# Tuning a minibinder against a Capnocytophaga DUF2262 protein

The target is a DUF2262 domain-containing protein from Capnocytophaga, possibly just one domain of it: MKTITSNDLKNNQATILFNENPLTLVLEPDGEPLENTLKLTNSLIPRLNEMDGKAKKYLAKECLDTYNNKIRGEDKARLDLHSFENQLVLDEISFVGDDFMLFFYKGILEDFTWMASSSDGENFDEFDILT

The starting design is a 75-residue helical minibinder: MDAYELMRMAVMVSKRYGPKVPLVLSHMILVNAVEMSEEEIQEHKEEVLEEYGEEYEELEEIIDDLIESLKEALQ

Backbone model:
């Protein structure tokens, strides 16, 4: 994947292709120079396949029981860890400051977004389900 | 504002205080406040503090910063 420069951004955003889908990259400097947020973004891009896999495993671990027992209702089939992971499609990554990443996923239930966040650029430590 | 923008705002406020309050709680506060009047926001703040204030020491300051950030974004 290619390095993203400030000239590649429109409104601090860029779109790339990832696994044949559009992926939106959103940069929020939050008082840091934009270059610091770009450095975070560019450090992630070569590891994107790895980090996508980690985020999906994290979301499945944290969310599968809630999905099966509370969210899906009676209209949708139960999932296992593998099928939950495989249905997630990365929609957007937000980079905040010089250290925070938010991975937003679609694909499980039409109106739901599944978010995993990392405060250290390596491990996912919080999640949320957005509707 | 959409849900992604509100989550980024929750992160920006959370970074000022460290991991004092779960991101999920900060996001919930913002999502509820987006459509509220000033009076409703103060009632919402009081309800959150009543339920979670003993658990999270700096929660009132965090709520105030979340609301202020939201107001600035909505101008």
């Amino acid at each position: 994947m290619k390095t993203i420069t400030s000239n590649d951004l429109k409104n601090n955003q860029a779109t790339i292709l990832f696994n044949e889908n559009p992926l939106t990259l959103v940069l929020e400097p939050d008082g840091e120079p934009l270059e610091n947020t770009l450095k975070l973004t560019n450090s992630l891009i070569p590891r994107l396949n790895e980090m996508d896999g980690k985020a999906k495993k994290y979301l499945a671990k944290e969310c599968l029981d809630t999905y099966n027992n509370k969210i899906r209702g009676e209209d949708k089939a139960r999932l296992d860890l593998h099928s939950f992971e495989n249905q997630l499609v990365l929609d957007e990554i937000s980079f905040v400051g010089d250290d925070f990443m938010l991975f937003f996923y679609k694909g499980i239930l039409e109106d739901f977004t599944w978010m995993a966040s990392s405060s250290d650029g390596e491990n996912f430590d919080e999640f949320d389900i957005l509707t | 504002m959409d849900a992604y923008e509100l989550m980024r705002m929750a992160v920006m406020v959370s970074k000022r205080y460290g991991p004092k309050v779960p991101l999920v709680l900060s996001h919930m506060i913002l999502v509820n406040a987006v459509e509220m009047s000033e009076e409703e926001i103060q009632e919402h703040k009081e309800e959150v503090l009543e339920e979670y204030g003993e658990e999270y020491e700096e929660l009132e300051e965090i709520i105030d910063d979340l609301i202020e950030s939201l107001k600035e974004a909505l101008q």

The site lies mostly on the target's strands. Its hydrophobic residues Val96, Phe100, Leu102, Phe104, Met115 and Leu130 sit among acids, including Glu28, Asp30, Asp91, Glu92, Asp99, Glu126 and Asp128. The binder meets it with helices 1 and 2.

Every structure and binding outcome here is predicted from a modeled interface, not measured. Each trial mutates the running best, initially the starting design, and is compared with it.

## Trial 1

Q: What does K15G do in the binder's helix 1?

A: Predicted affinity decreases sharply, and the model cannot place the binder reliably. Lys15 forms a salt bridge with the target's Asp99 and rests against Phe100. Glycine can do neither and also tends to destabilize helices, so either effect could be responsible.

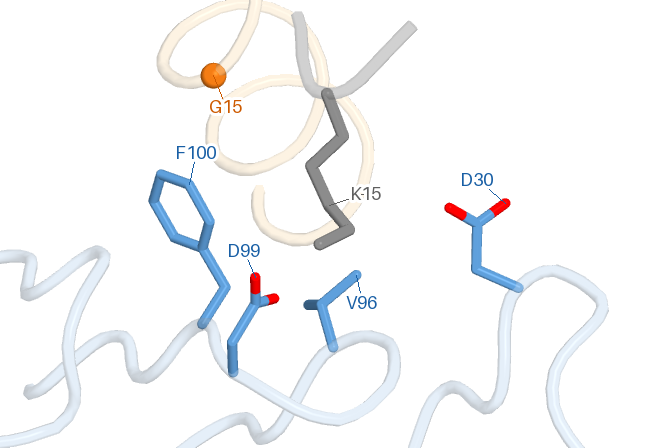
K15G overlaid on the earlier pose near Asp99 and Phe100, with the old side chain gray, the new residue orange and the target's residues blue. Each close-up shows one of several predicted models, with close polar atoms joined by dashes; the text follows the consensus of the predictions, so the two can differ.

## Trial 2

Q: How do A3S and K15A fare together?

A: The variant scores far below the running best, with no dependable pose. Serine adds polarity where Ala3 touches the target's Leu130. Alanine suits a helix but cannot reach Asp99, so losing Lys15's side chain is a plausible cause, though it is not isolated here.

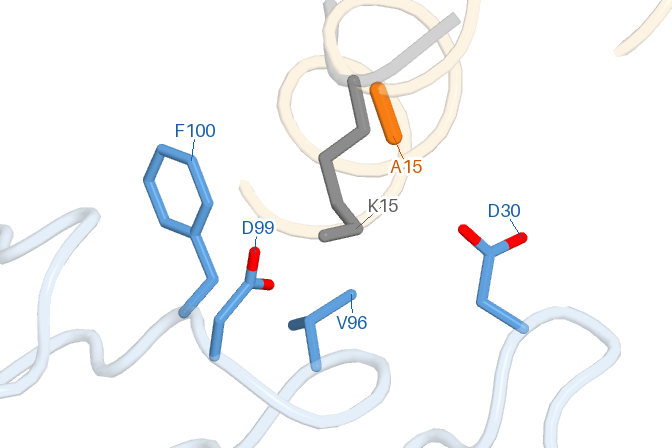
K15A overlaid on the earlier pose, near the target's Asp99 and Phe100.

## Trial 3

Q: What follows from combining R8M, M12E, K15Y and L23T?

A: A large predicted loss follows, and the pose is uncertain. The salt bridges from Arg8 and Lys15 to the target's Glu92 and Asp99 become impossible, while Glu12 puts an acid where methionine touches Asp30. Threonine also replaces the leucine against Glu126. Charge mismatch on this acidic surface is a likely contributor.

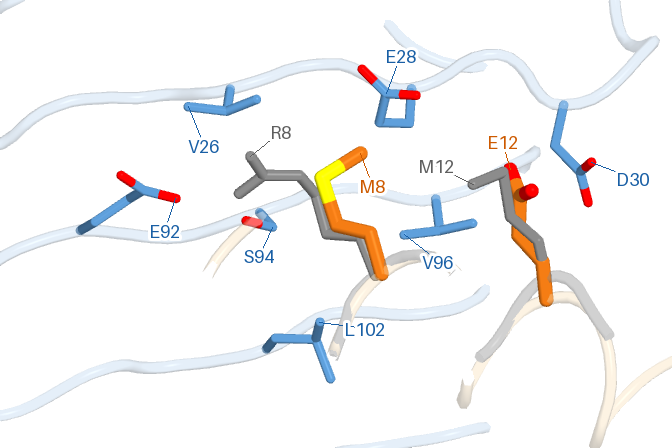
R8M and M12E overlaid on the earlier pose, with the target's Glu28, Asp30, Glu92 and Ser94.

## Trial 4

Q: How does helix 2 take L23H and H27I?

A: The variant is a much poorer predicted binder. His23 keeps the backbone hydrogen bond to the target's Glu126 and adds packing on Phe100. Ile27, however, cannot make histidine's hydrogen bond to Asp128 and no longer packs on Leu130. The binder's Val24 also leaves Asp128, though Tyr4 gains packing on Asp91 and Met7 on Leu130. Weaker contact around Asp128 may outweigh those additions.

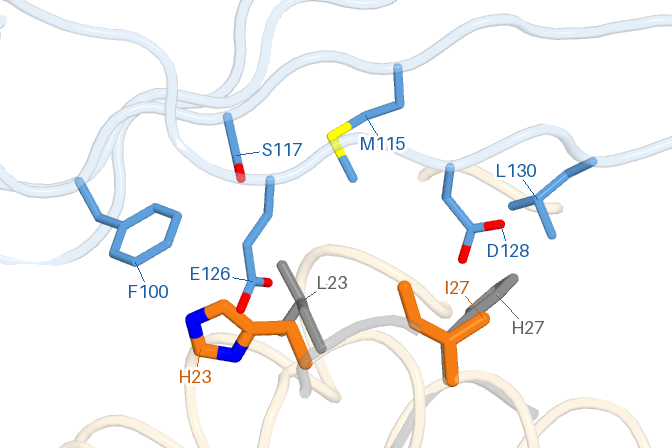
L23H and H27I with the target's Phe100, Glu126, Asp128 and Leu130.

## Trial 5

Q: What is the effect of A3K, R8Y, P22E and V24T?

A: By the model, this variant is far less likely to bind, and its placement is unreliable. Tyrosine cannot reproduce Arg8's salt bridge to the target's Glu92, and lysine is much longer than the alanine against Leu130. Glu22 brings negative charge near Glu126, and Thr24 adds a hydroxyl beside Asp128. These effects cannot be separated.

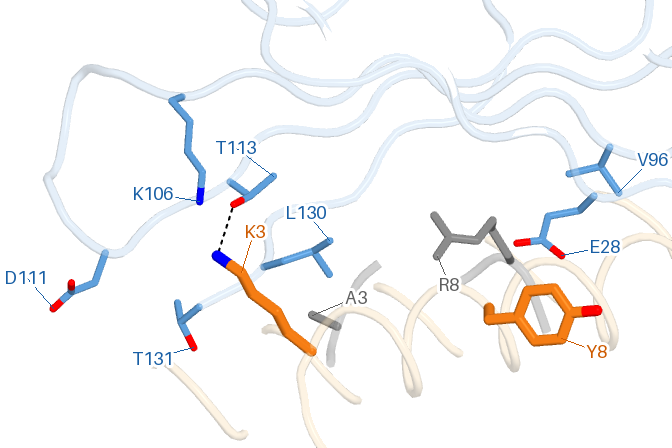
R8Y and A3K, with target residues including Glu28, Lys106 and Leu130.

## Trial 6

Q: Where do A3I and L23K leave the design?

A: It scores well below the running best, without a trustworthy pose. Isoleucine could crowd the target's Leu130, which little Ala3 already reaches. Lysine might seem a natural replacement for Leu23 against Glu126, but a nearby opposite charge does not guarantee a salt bridge. Either mutation may be at fault.

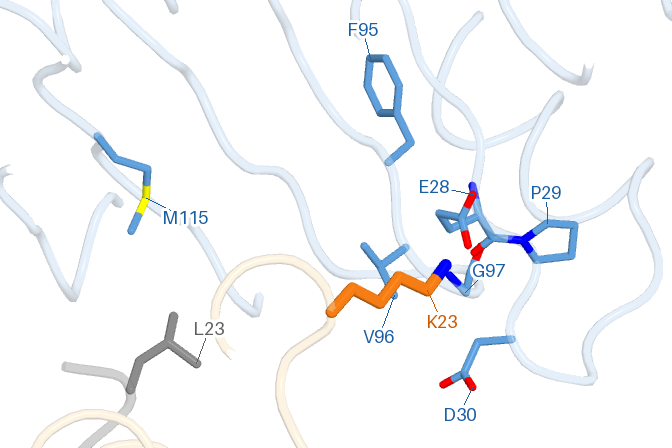
L23K overlaid on the earlier pose, with target residues including Glu28, Asp30 and Val96.

## Trial 7

Q: What happens with Y4R, M7L, P22N and L23A?

A: Predicted affinity falls steeply, and no convincing pose emerges. Tyr4 hydrogen-bonds to the target's Asp91 and lies against Glu92, Phe104 and Thr113, while Met7 packs on Phe104, Met115 and Asp128. Trading the ring for arginine and flexible methionine for branched leucine may spoil that fit. The two changes near Glu126 could also contribute.

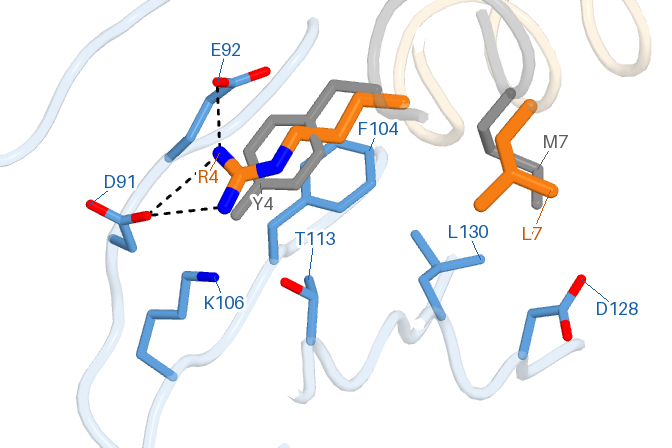
Y4R and M7L with the target's Asp91, Glu92, Phe104 and Asp128.

## Trial 8

Q: What do V11T and L23N bring?

A: They bring a large predicted loss. Thr11 still touches the target's Phe100 and Leu102 but loses Val96. Asn23 retains the backbone hydrogen bond to Glu126 without leucine's packing. Both replace a hydrophobic side chain with a polar one, so poorer packing is a reasonable explanation.

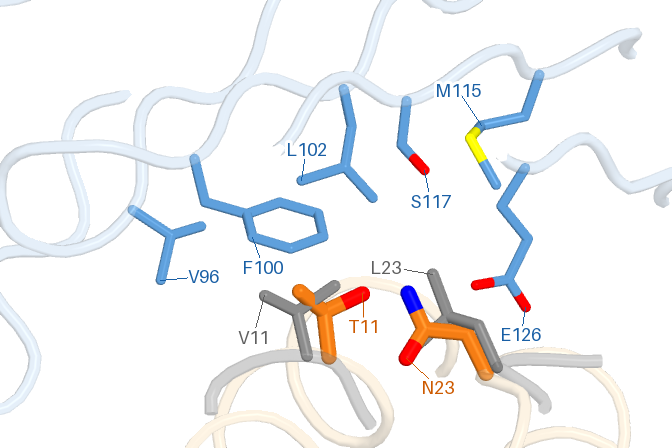
V11T and L23N with the target's Val96, Phe100, Leu102 and Glu126.

## Trial 9

Q: How does P22A, in the binder's loop, compare?

A: It is a far poorer predicted binder, with no settled pose. Pro22 only grazes the target's Glu126, so contacts do not explain the result. Proline restricts the backbone and may hold the approach to helix 2 in shape.

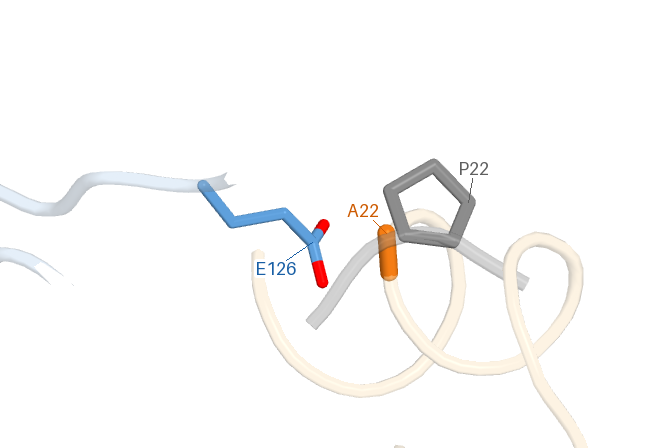
P22A overlaid on the earlier pose, beside the target's Glu126.

## Trial 10

Q: What does the model make of M12F in helix 1?

A: Predicted affinity decreases greatly, and the binder's position is in doubt. Met12 lies against the target's Asp30. A rigid, bulky ring may fit this acidic edge less easily than a flexible chain does.

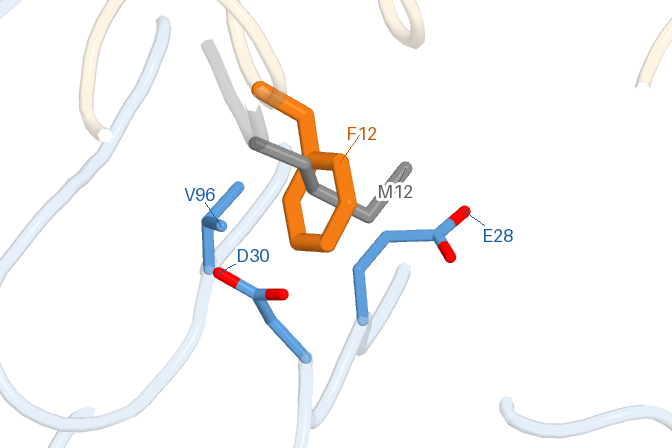
M12F with the target's Glu28, Asp30 and Val96.

## Trial 11

Q: What comes of pairing H27N with Q42E?

A: The pair gives a predicted gain and becomes the running best. Asn27 only brushes the target's Asp128 and Leu130, where histidine makes a hydrogen bond and packs, respectively. Position 42, in helix 3, has no lasting target contact before or after. The contacts do not account for the gain, and neither mutation can claim it alone.

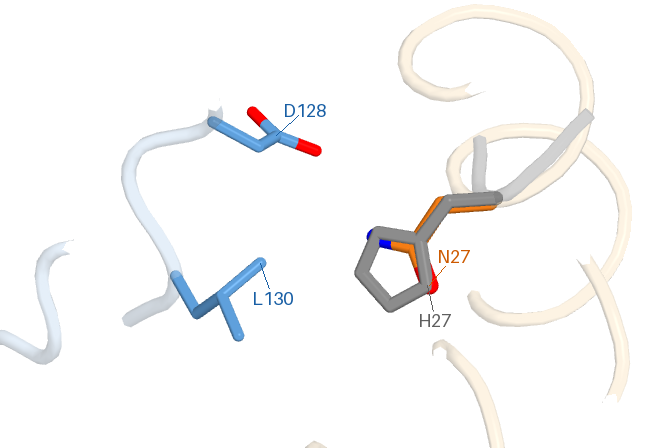
H27N with the target's Asp128 and Leu130.

## Trial 12

Q: How does helix 1 respond to Y4E, M7W, R8G and M12K?

A: The variant scores far below the running best and cannot be positioned with confidence. Glu4 puts an acid beside the target's Asp91 and Glu92, and tryptophan may overfill Met7's place against Phe104 and Met115. Glycine removes Arg8's bonds to Glu92 and Ser94. Any effect of Lys12 near Glu28 and Asp30 is hidden among these changes.

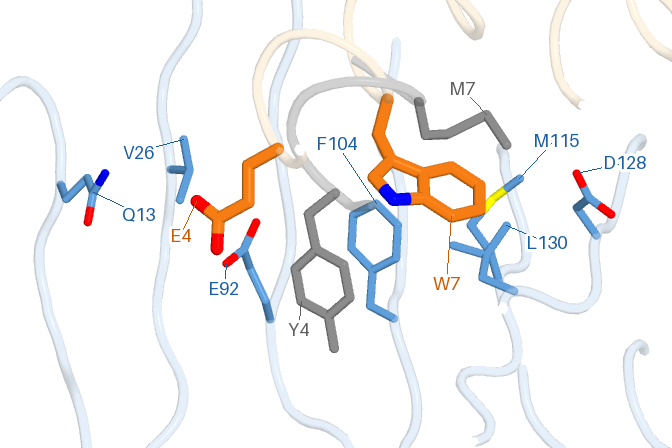
M7W and Y4E overlaid on the earlier pose, with the target's Glu92, Phe104 and Met115.

## Trial 13

Q: What difference does V11I make?

A: The binder becomes much less likely to bind, by the model. Ile11 touches the same target residues as valine, namely Val96, Phe100 and Leu102, so the contacts give no clear reason. With the threonine variant of trial 8, this suggests a snug hydrophobic spot that is sensitive to size and perhaps polarity.

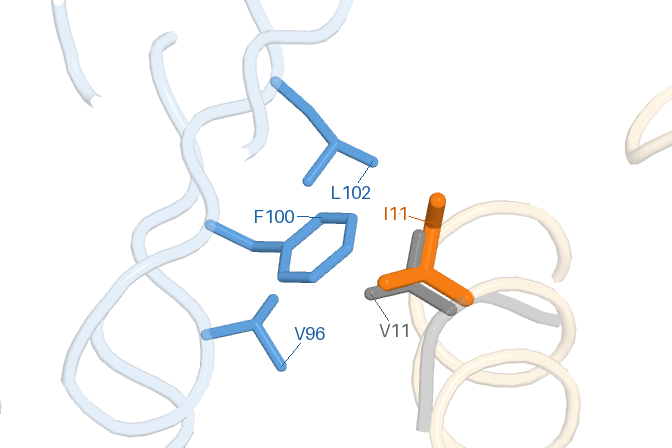
V11I with the target's Val96, Phe100 and Leu102.

## Trial 14

Q: What is the outcome of Y4K, R8M, K15Y and N27L?

A: The predicted loss is large, and the pose is unresolved. The binder gives up Tyr4's ring against the target's Phe104 and the charges that pair with Glu92 and Asp99. Leu27 also puts a nonpolar group near Asp128. Adding a positive charge at position 4 apparently does not compensate.

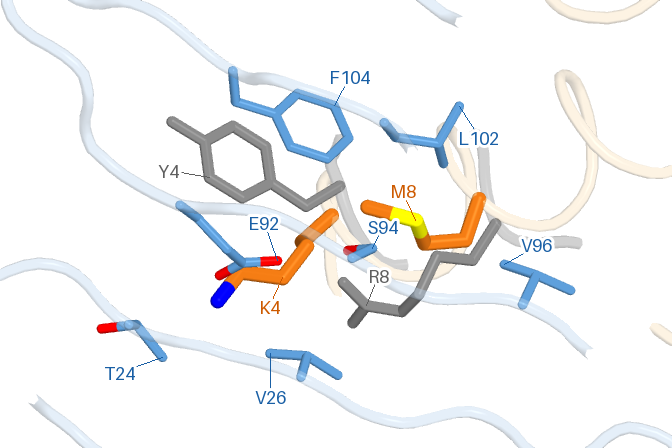
R8M and Y4K overlaid on the earlier pose, with the target's Glu92, Ser94 and Phe104.

## Trial 15

Q: What does P19R do in the binder's loop?

A: Predicted affinity increases, and the mutation joins the running best. Pro19 makes no persistent target contact, whereas Arg19 packs on the target's Phe100 and Ser119. Its reach probably extends the interface, and its charge may suit the acidic surroundings.

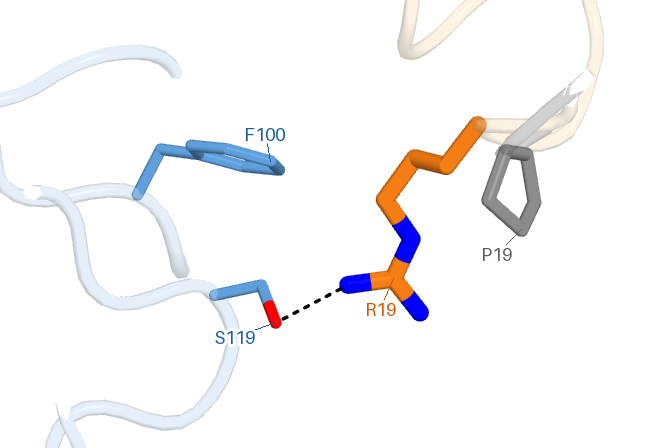
P19R with the target's Phe100 and Ser119.

## Trial 16

Q: How does V24N fare in helix 2?

A: It scores about level with the running best and is not kept. Asn24 rests on the target's Asp128 as valine does, suggesting that this position accepts a polar side chain. The binder's Arg19 gains a salt bridge to Asp125, with no clear predicted benefit.

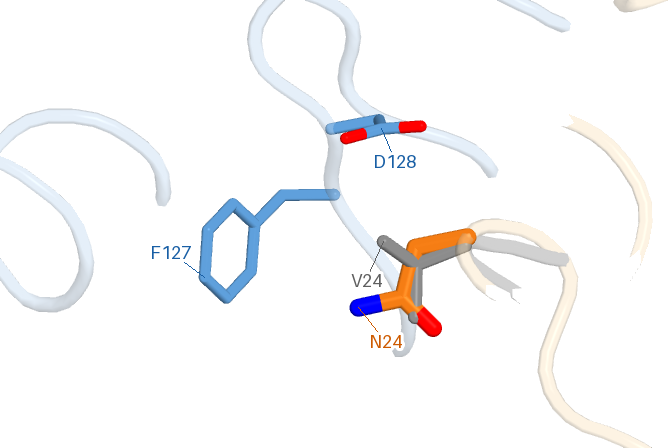
V24N with the target's Phe127 and Asp128.

## Trial 17

Q: What happens with M12K alone?

A: Predicted affinity is essentially unchanged, so the running best stands. In that design Met12 touches the target's Glu28 and Asp30. Lysine keeps both contacts and forms a salt bridge with Glu28. An exposed ion pair may only repay the cost of displacing water from its charges.

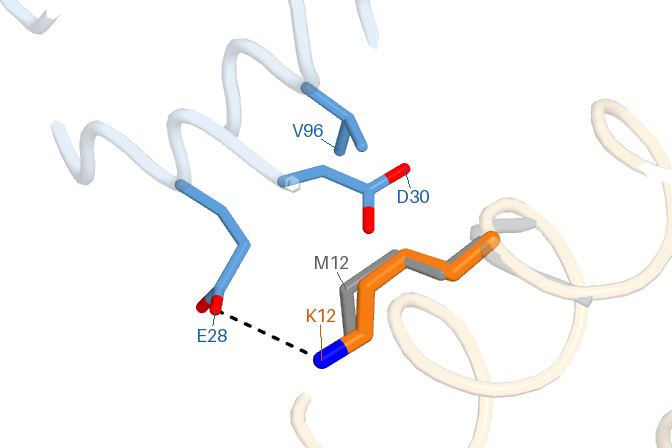
M12K with the target's Glu28, Asp30 and Val96.

## Trial 18

Q: What results from Y4F with M12F?

A: The variant is a much poorer predicted binder and adopts a different pose. The binder's Phe4 now lies against the target's Asp99, Phe100 and Ser119, and its Phe12 against Leu130. Losing tyrosine's hydrogen bond to Asp91 may matter, but M12F alone gives a large predicted loss in trial 10, so the hydroxyl's role remains open.

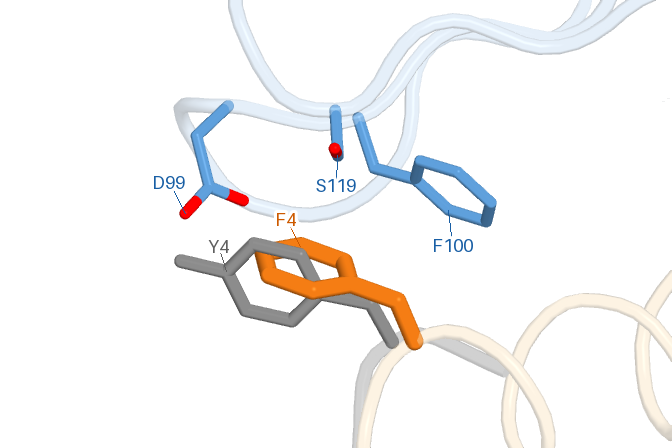
Y4F with the old binder overlaid on the new pose, near the target's Asp99, Phe100 and Ser119.

## Trial 19

Q: What do A3S, M12K, Y17H and V24N do together?

A: The variant scores above the running best and replaces it. Ser3 stays against the target's Leu130, Asn24 stays against Asp128, and Lys12 forms its bridge to Glu28. Position 17 in helix 1 remains without a steady target contact, and Arg19 loses its packing on Ser119. M12K and V24N each change little alone, so the predicted gain may come from the other mutations or from the combination.

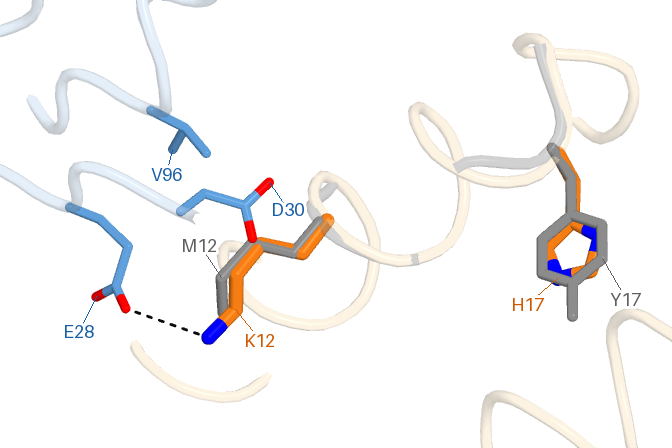
M12K and Y17H, with the target's Glu28, Asp30 and Val96.

## The final design

The overall best carries A3S, M12K, Y17H, P19R, V24N, H27N and Q42E: MDSYELMRMAVKVSKRHGRKVPLNLSNMILVNAVEMSEEEIEEHKEEVLEEYGEEYEELEEIIDDLIESLKEALQ

It is a far better predicted binder than the start, and its interface is modeled with confidence. In this complex the binder's Arg8 bridges to both Glu28 and Glu92, Arg19 hydrogen-bonds to Ser119, and Asn27 hydrogen-bonds to Asp128.

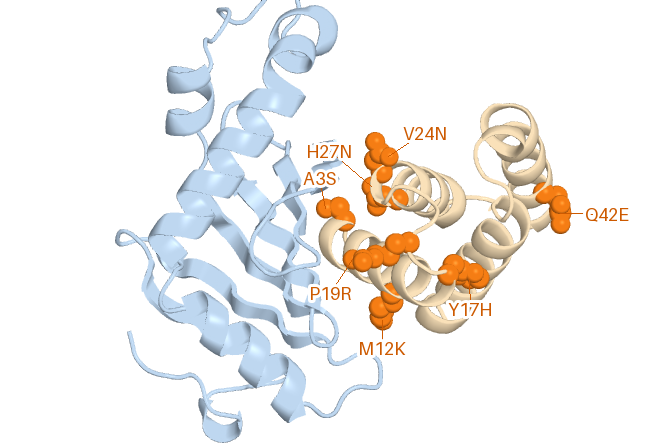
The whole final complex, with the target pale blue, the binder pale orange and side chains that differ from the start as orange spheres.

## What this target wants

The predictions favor a closely fitted hydrophobic center on helix 1, with Val11 against the target's Val96, Phe100 and Leu102, and Tyr4 and Met7 against Phe104. Around it they favor long, positive side chains: Arg8 toward Glu92, Lys15 toward Asp99, and Arg19 reaching Phe100 and Ser119. The evidence is most direct for positions 11, 15 and 19, since 4, 7 and 8 change only alongside other mutations.

At the edges, the model accepts flexible methionine or lysine at binder position 12, alanine or serine at 3, valine or asparagine at 24, and polar histidine or asparagine at 27. It favors keeping Pro22 and, less certainly, Leu23 beside the target's Glu126.

The predictions argue against stripping the charges at 8 and 15, enlarging Val11, putting phenylalanine at 12 or replacing Pro22. Acids facing the target's acids and nonpolar residues at 27 also look unfavorable, though both appear only in combinations.